# Minibinder variants against a Clostridium RiboL-PSP-HEPN domain-containing protein

Target sequence: MNKLQEIMEWYKLTIESQRVTLKILNFAPEVVPLDSSLAEYTLSQAKRILLKAENELNDLTVLSLVSVFEQSLLDHLKDLSKEAIEKEEKTLSKSVLKYALKNSDRWHFRDVLDIFKSVLNTELVGSVKQVYDYRNWVAHGKKETTSITKIDPELAYNRLNEFLGRLGK

Starting binder: MARILADFAVEQALYIAEARSALDSGNNPKAASTVERQREFTTEVLEGLERGDPSVVSRWRRRR

In silico complex, binder last:
């Protein structure tokens, strides 16, 4: 199972546990054991905590998906760069490749995605850029006033997984 | 089962709130580590359920 699938399984388990617990609180609160963590709260407080958590979980899942995707893609590029350096016979070209690899910690991820336009279609690259832009908006506290296309976890997963799948990951 | 479900949901909600708070304060490393711990918690609970361990959440909380 790939790392993106592991995140989606975690998300699905967590979101379903939240939803089932909310149903119990709405329809059969008496079945909640008094020694559970829910006993610390009034019924209204417990519902509010779980509803807020459900709303926030989607964004945290997208953050996790993008983080794993970024690392996977950068690792792939570093491996490709090392292979190209080993096979390169021209001294100047080898030095240029070594310089790029040495500076990989300064690569901007949107620029990294553009590298793959040479092997992937522009629409797929653009769709992944939308996921990345949404993640940045969430990570910066949603402070910008720009129109951001909302990305839920399933949409993020499908786009990121397709991208990696086309690269043989 | 009802106790483990309730404990799991509350602990997940607490991690989610902690991660949101870290993002709001600009502490992205803390948000990332909080989500990492949250995923580890999920794995521990699944393994505990496979072992038939009804106190897995309580033990996780004591090991923090």
């Amino acid at each position: 199972m790939n790392k993106l699938q592991e995140i989606m399984e975690w998300y699905k388990l967590t979101i379903e546990s939240q939803r089932v617990t909310l149903k119990i609180l709405n329809f059969a609160p008496e079945v909640v054991p008094l020694d559970s963590s829910l006993a610390e709260y009034t019924l209204s407080q417990a519902k509010r905590i779980l509803l807020k958590a459900e709303n926030e979980l989607n964004d945290l899942t997208v953050l996790s998906l993008v983080s794993v995707f970024e690392q996977s893609l950068l690792d792939h590029l570093k491996d490709l760069s090392k292979e190209a350096i080993e096979k390169e016979e021209k001294t100047l070209s080898k030095s240029v490749l070594k310089y790029a690899l040495k500076n990989s910690d300064r690569w901007h991820f949107r620029d990294v995605l553009d590298i793959f336009k040479s092997v992937l279609n522009t629409e797929l690259v653009g769709s992944v850029k939308q996921v990345y832009d949404y993640r940045n908006w969430v990570a910066h506290g949603k402070k910008e006033t720009t129109s951001i296309t909302k990305i839920d976890p399933e949409l993020a997963y499908n786009r990121l997984n397709e991208f990696l799948g086309r690269l043989g990951k | 089962m009802a106790r483990i479900l309730a404990d799991f949901a509350v602990e997940q909600a607490l991690y989610i709130a902690e991660a949101r708070s870290a993002l709001d304060s600009g502490n992205n490393p803390k948000a990332a580590s909080t989500v990492e711990r949250q995923r580890e918690f999920t794995t521990e609970v699944l393994e505990g359920l496979e072992r038939g361990d009804p106190s897995v959440v309580s033990r996780w909380r004591r090991r923090r």

All structures and binding effects here were computed, so none is an experimental finding.

## The binder's first helix

The first variant changed alanine 6 to glutamate and alanine 19 to glycine, and predicted binding was reduced. The alanines had rested against target Leu38 and Leu60, respectively, and the variant could not be placed reliably. A charge beside leucine or a helix-loosening glycine could each have been responsible.

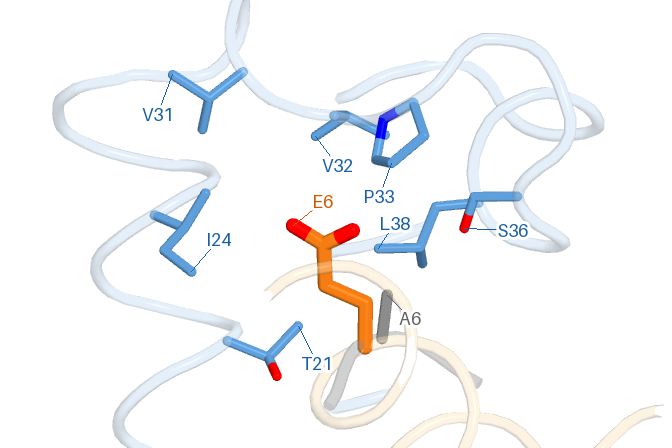
Alanine 6 to glutamate near target Thr21, Pro33 and Leu38, with the old side chain gray, the new one orange and target residues blue. In every panel, a dashed line is a polar contact in that particular model; only those that persist from model to model count as bonds in the text.

Changing aspartate 7 to tyrosine reduced predicted binding. Asp7 had hydrogen-bonded to both the side chain and backbone of target Ser37. The new arrangement was uncertain, but a bulky ring probably could not reproduce the compact carboxylate's grip on that loop.

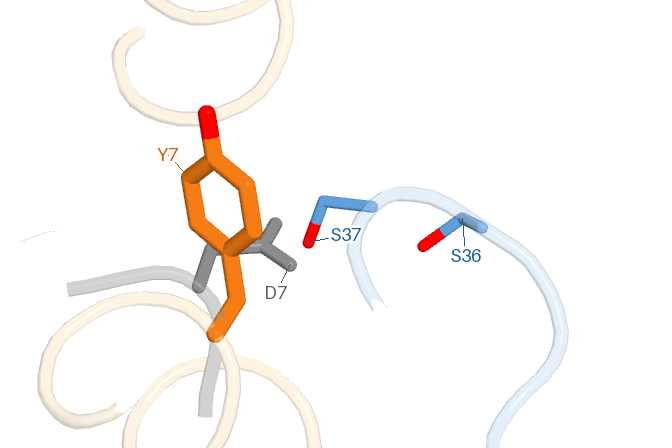
Aspartate 7 to tyrosine beside target Ser36 and Ser37.

With phenylalanine 8 to leucine, predicted binding was reduced. The ring had lain against target Leu13 and Ser17. No dependable pose emerged, though the smaller, branched leucine may have covered that helical surface less well.

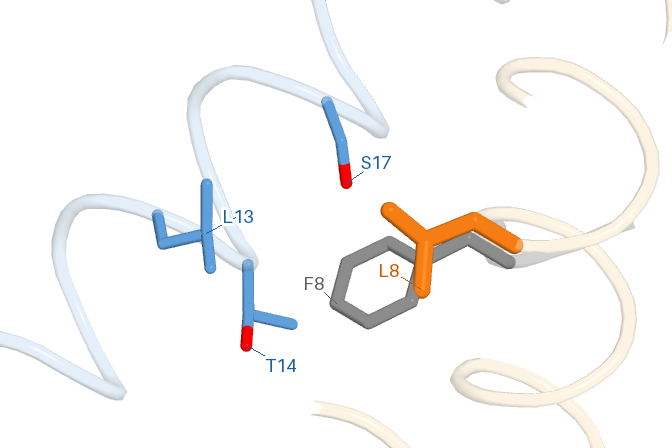
Phenylalanine 8 to leucine beside target Leu13, Thr14 and Ser17.

Pairing aspartate 7 to alanine with isoleucine 16 to leucine reduced predicted binding and left the docking uncertain. Alanine could not make Asp7's bonds to target Ser37, while leucine reshaped a side chain that had nestled among target Ala53, Glu56, Leu57 and Leu60. Their effects could not be separated.

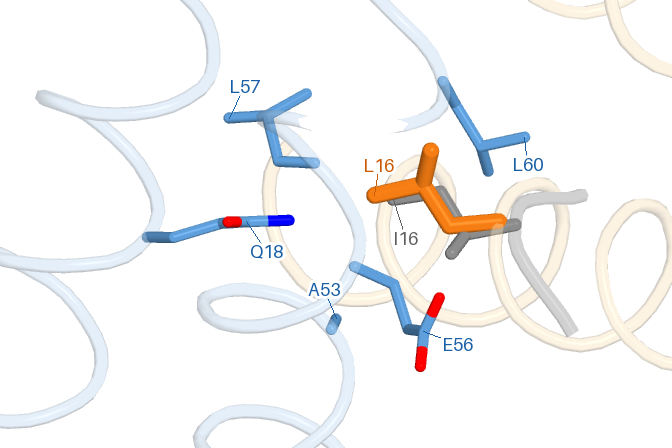
Isoleucine 16 to leucine among target Ala53, Glu56, Leu57 and Leu60.

After alanine 9 to phenylalanine and leucine 23 to glutamine, predicted binding was sharply reduced. Ala9 had sat against target Thr21, its backbone hydrogen-bonded to target Gln18, and Leu23 had touched target Leu63. Without a trustworthy pose, crowding at position 9 and weaker hydrophobic contact at 23 both remained plausible.

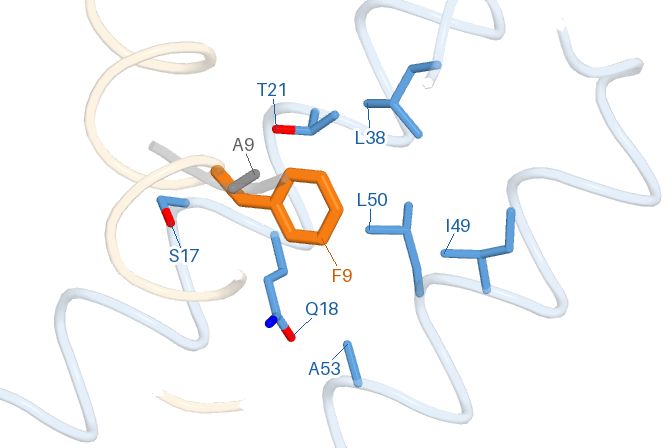
Alanine 9 to phenylalanine near target Ser17, Gln18 and Thr21.

## Binder position 39 and target Trp10

Arginine 39 to glycine, in the second helix, reduced predicted binding. The arginine had leaned on target Trp10, and the variant found no convincing placement. Glycine left no side chain to cover the ring and may also have destabilized the helix.

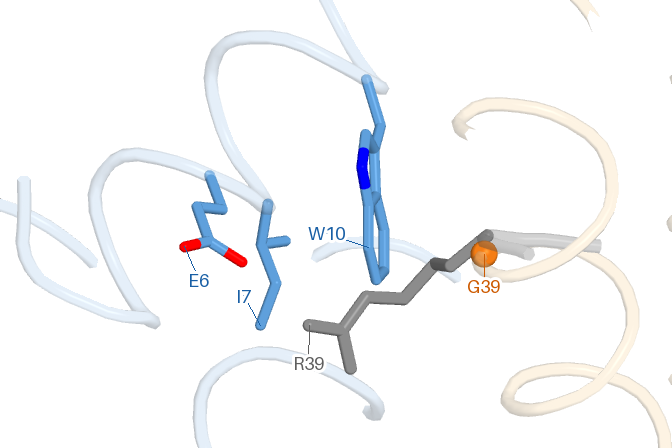
Arginine 39 to glycine near target Glu6, Ile7 and Trp10.

Predicted binding was reduced by arginine 39 to glutamate. The geometry was unresolved, but glutamate offered less reach along target Trp10, and its charge may have been repelled by nearby target Glu6.

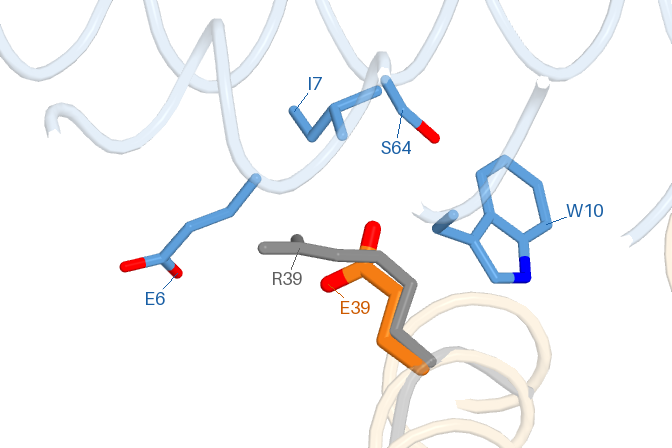
Arginine 39 to glutamate near target Glu6, Ile7, Trp10 and Ser64.

For arginine 39 to isoleucine, predicted binding was reduced, again without a reliable pose. Hydrophobicity alone apparently did not suffice beside target Trp10, perhaps because isoleucine is short and branches close to the backbone.

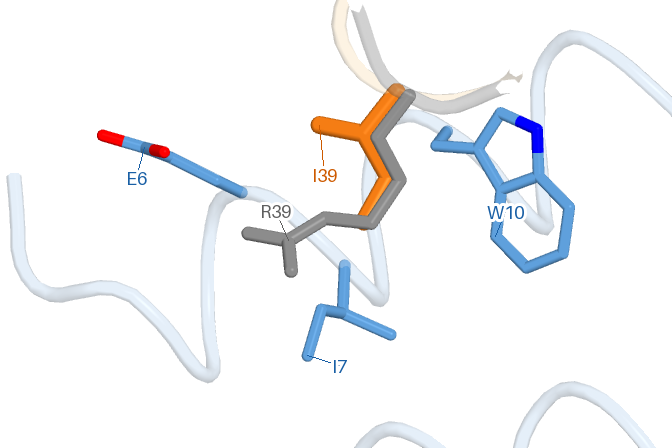
Arginine 39 to isoleucine near target Glu6, Ile7 and Trp10.

## Around target Glu40, Trp10 and Glu56

Leucine 14 to arginine, in the first helix, improved predicted binding. Leucine had only grazed target Tyr41, whereas arginine formed a salt bridge with target Glu40. That charge pairing probably outweighed the loss of contact between binder Phe8 and target Leu13. This variant became the incumbent, the best design so far and the base for further replacements.

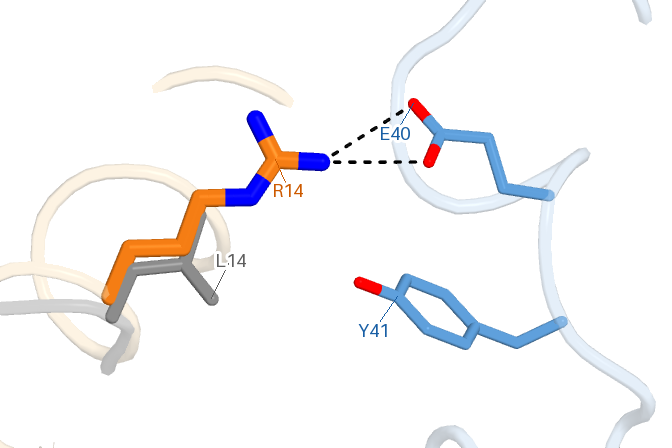
Leucine 14 to arginine beside target Glu40 and Tyr41.

Arginine 39 to methionine left predicted binding essentially unchanged. Methionine kept the contact with target Trp10 and also reached target Ile7, suggesting that a long, flexible chain could serve here without a positive charge. The incumbent retained arginine.

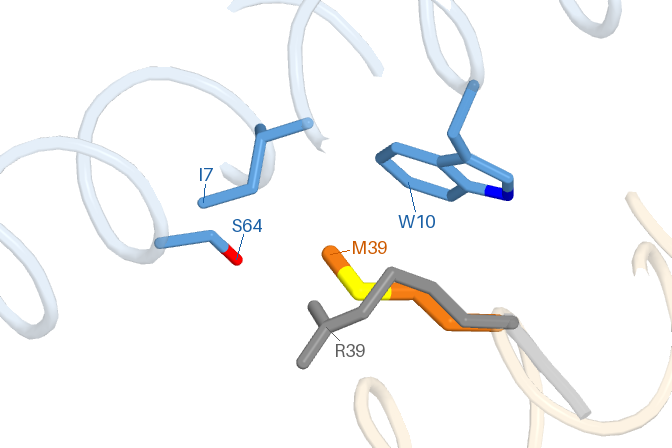
Arginine 39 to methionine near target Ile7, Trp10 and Ser64.

With valine 35 to leucine, in the second helix, predicted binding was reduced. Valine had just brushed target Trp10 and Ser64. Leucine settled against target Leu60, and binder Gln12 picked up a hydrogen bond to target Thr14 that the incumbent lacked. These contacts did not explain the decline, and valine stayed.

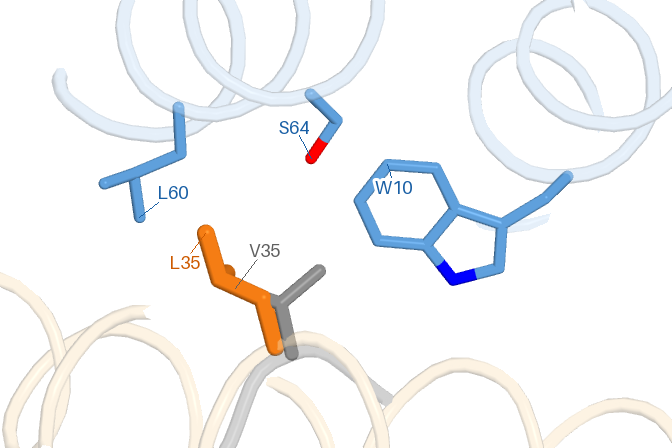
Valine 35 to leucine near target Trp10, Leu60 and Ser64.

Changing arginine 20 to glutamine, in the first helix, greatly improved predicted binding. Arginine had lain against target Glu56, formed a salt bridge with it and hydrogen-bonded to the backbone of target Val138. Glutamine kept only the packing against Glu56. Elsewhere, binder Phe8 regained target Leu13, binder Arg14 hydrogen-bonded to target Tyr41, and binder Val35 met target Trp10. The shorter, neutral side chain may have let the whole binder seat better, making the salt bridge worth losing. Gln20 joined the incumbent.

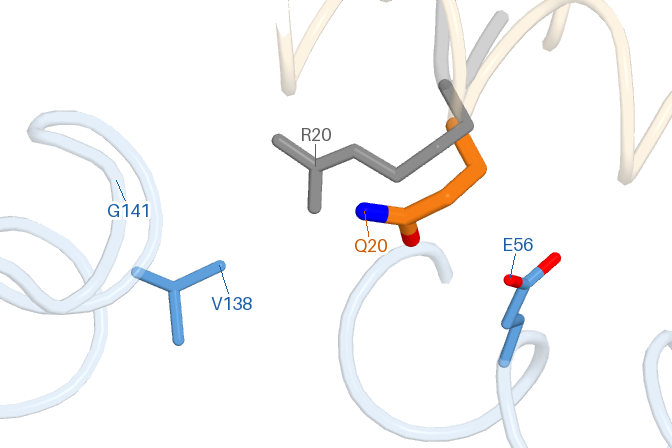
Arginine 20 to glutamine near target Glu56, Val138 and Gly141.

## The binder's second helix

Predicted binding was improved by glutamine 38 to alanine, which was carried forward. Both side chains touched target Trp10, but the surrounding contacts shifted. Binder Gln12 took over from Thr42 in hydrogen-bonding to Trp10. Binder Ala9 traded its backbone bond to target Gln18 for packing against target Ser17 and Gln18, and binder Val35 lost contact with target Leu60. A small, helix-favoring residue may have given the tryptophan more room.

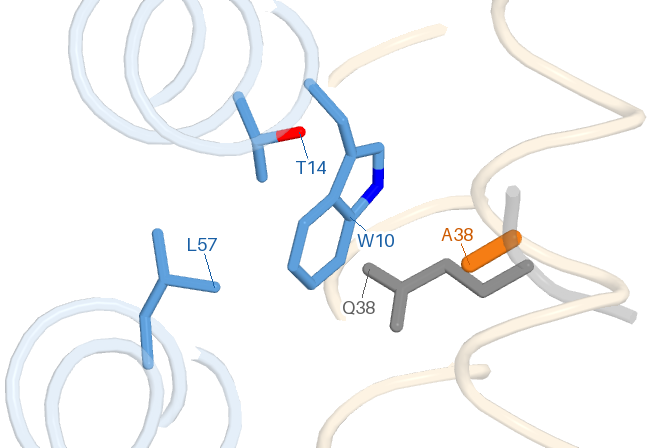
Glutamine 38 to alanine near target Trp10, Thr14 and Leu57.

On this incumbent, valine 35 to leucine left predicted binding about the same. Leucine kept valine's contact with target Trp10 and added target Leu60, while binder Arg39 lost a salt bridge it had by then formed with target Glu6. Those changes may have canceled, and valine remained. The contrast with the earlier attempt suggested that this replacement's effect depended on the rest of the binder.

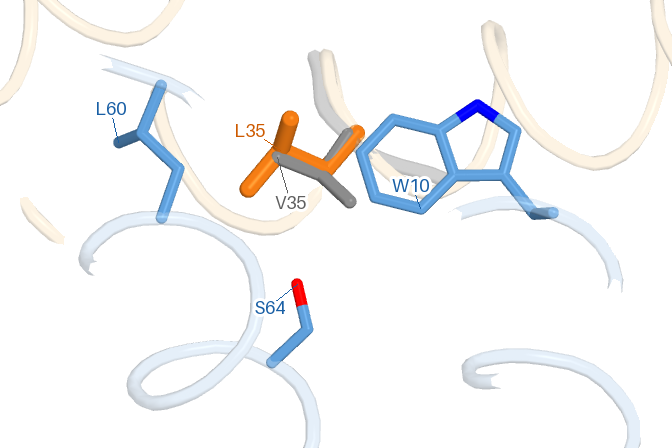
Valine 35 to leucine near target Trp10, Leu60 and Ser64.

After arginine 39 to lysine, predicted binding was effectively unchanged. Lysine preserved the packing against target Ile7 and Trp10 without the salt bridge to target Glu6, and binder Arg3 gained contact with target Asp35. As with methionine, a long chain seemed to matter more than the charge pair. Arg39 stayed.

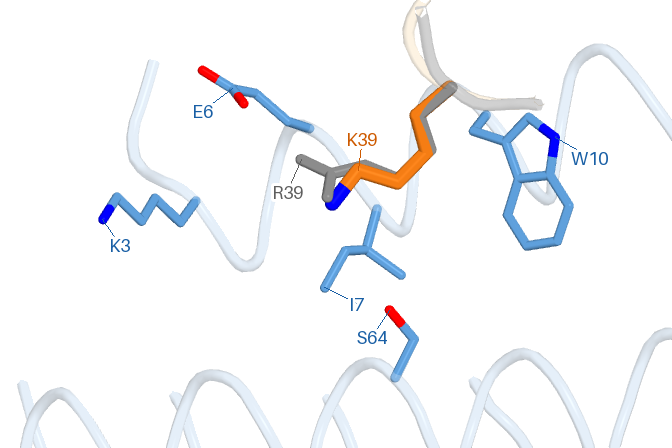
Arginine 39 to lysine near target Glu6, Ile7 and Trp10.

## The binder's N-terminal end

Together, alanine 2 to leucine and alanine 6 to valine improved predicted binding. Ala2 had scarcely reached target Val31 and Pro33, whereas leucine packed against both. Valine maintained position 6's contact with target Leu38, and binder Asp7 drew away from target Ser36. Fuller coverage of this nonpolar patch probably helped, although neither replacement was tested alone. Both were kept.

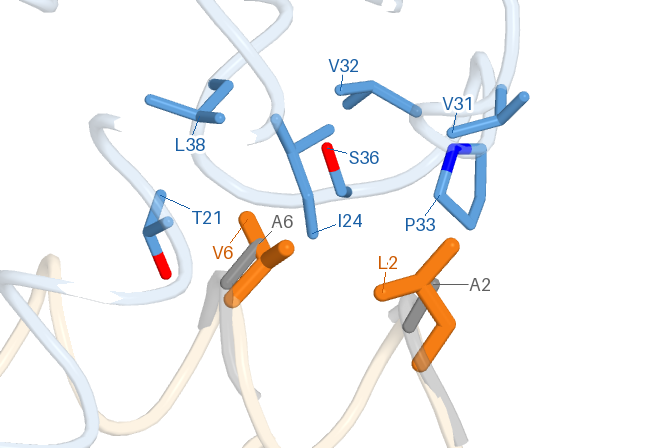
Alanine 2 to leucine and alanine 6 to valine near target Val31, Pro33 and Leu38.

## The interface as a whole

The best design combined Leu2, Val6, Arg14, Gln20 and Ala38. Its predicted binding was greatly improved over the start, and its interface was modelled with confidence.

Final binder: MLRILVDFAVEQARYIAEAQSALDSGNNPKAASTVERAREFTTEVLEGLERGDPSVVSRWRRRR

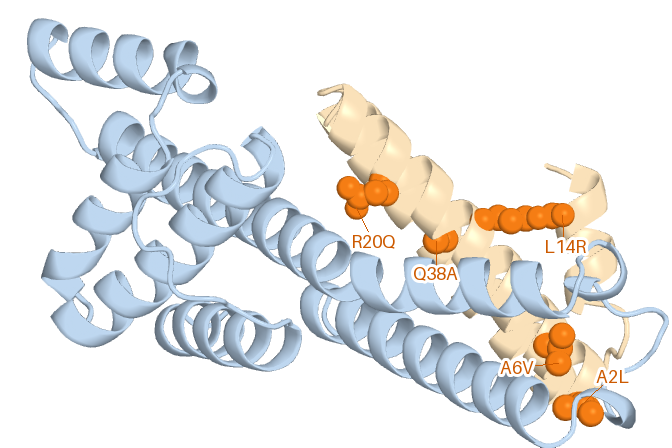
The final complex, with the target pale blue, the binder pale orange and side chains that differ from the start as orange spheres.

The predictions favored a largely nonpolar face on the binder's first helix. Leu2, Val6 and Val10 covered the target's Val31, Pro33 and Leu38 patch, Phe8 met target Leu13 and Ser17, and Ile16, Ala19 and Leu23 followed target Leu57, Leu60 and Leu63. Polar anchors complemented this face: Asp7 at target Ser37, Arg14 at target Glu40 and Tyr41, and Gln12 at target Trp10. Opposite target Glu56, neutral glutamine at position 20 was strongly preferred to arginine.

On the second helix, the predictions favored surrounding target Trp10 with a small residue at 38 and a long, flexible one at 39, where arginine, methionine and lysine all served. Leucine at 35 offered no advantage over valine.

The models argued against tyrosine at binder position 7, leucine at 8, and glycine, glutamate or isoleucine at 39. Glutamate at 6, alanine at 7, phenylalanine at 9, leucine at 16, glycine at 19 and glutamine at 23 also warranted caution, though each was tested only as part of a pair.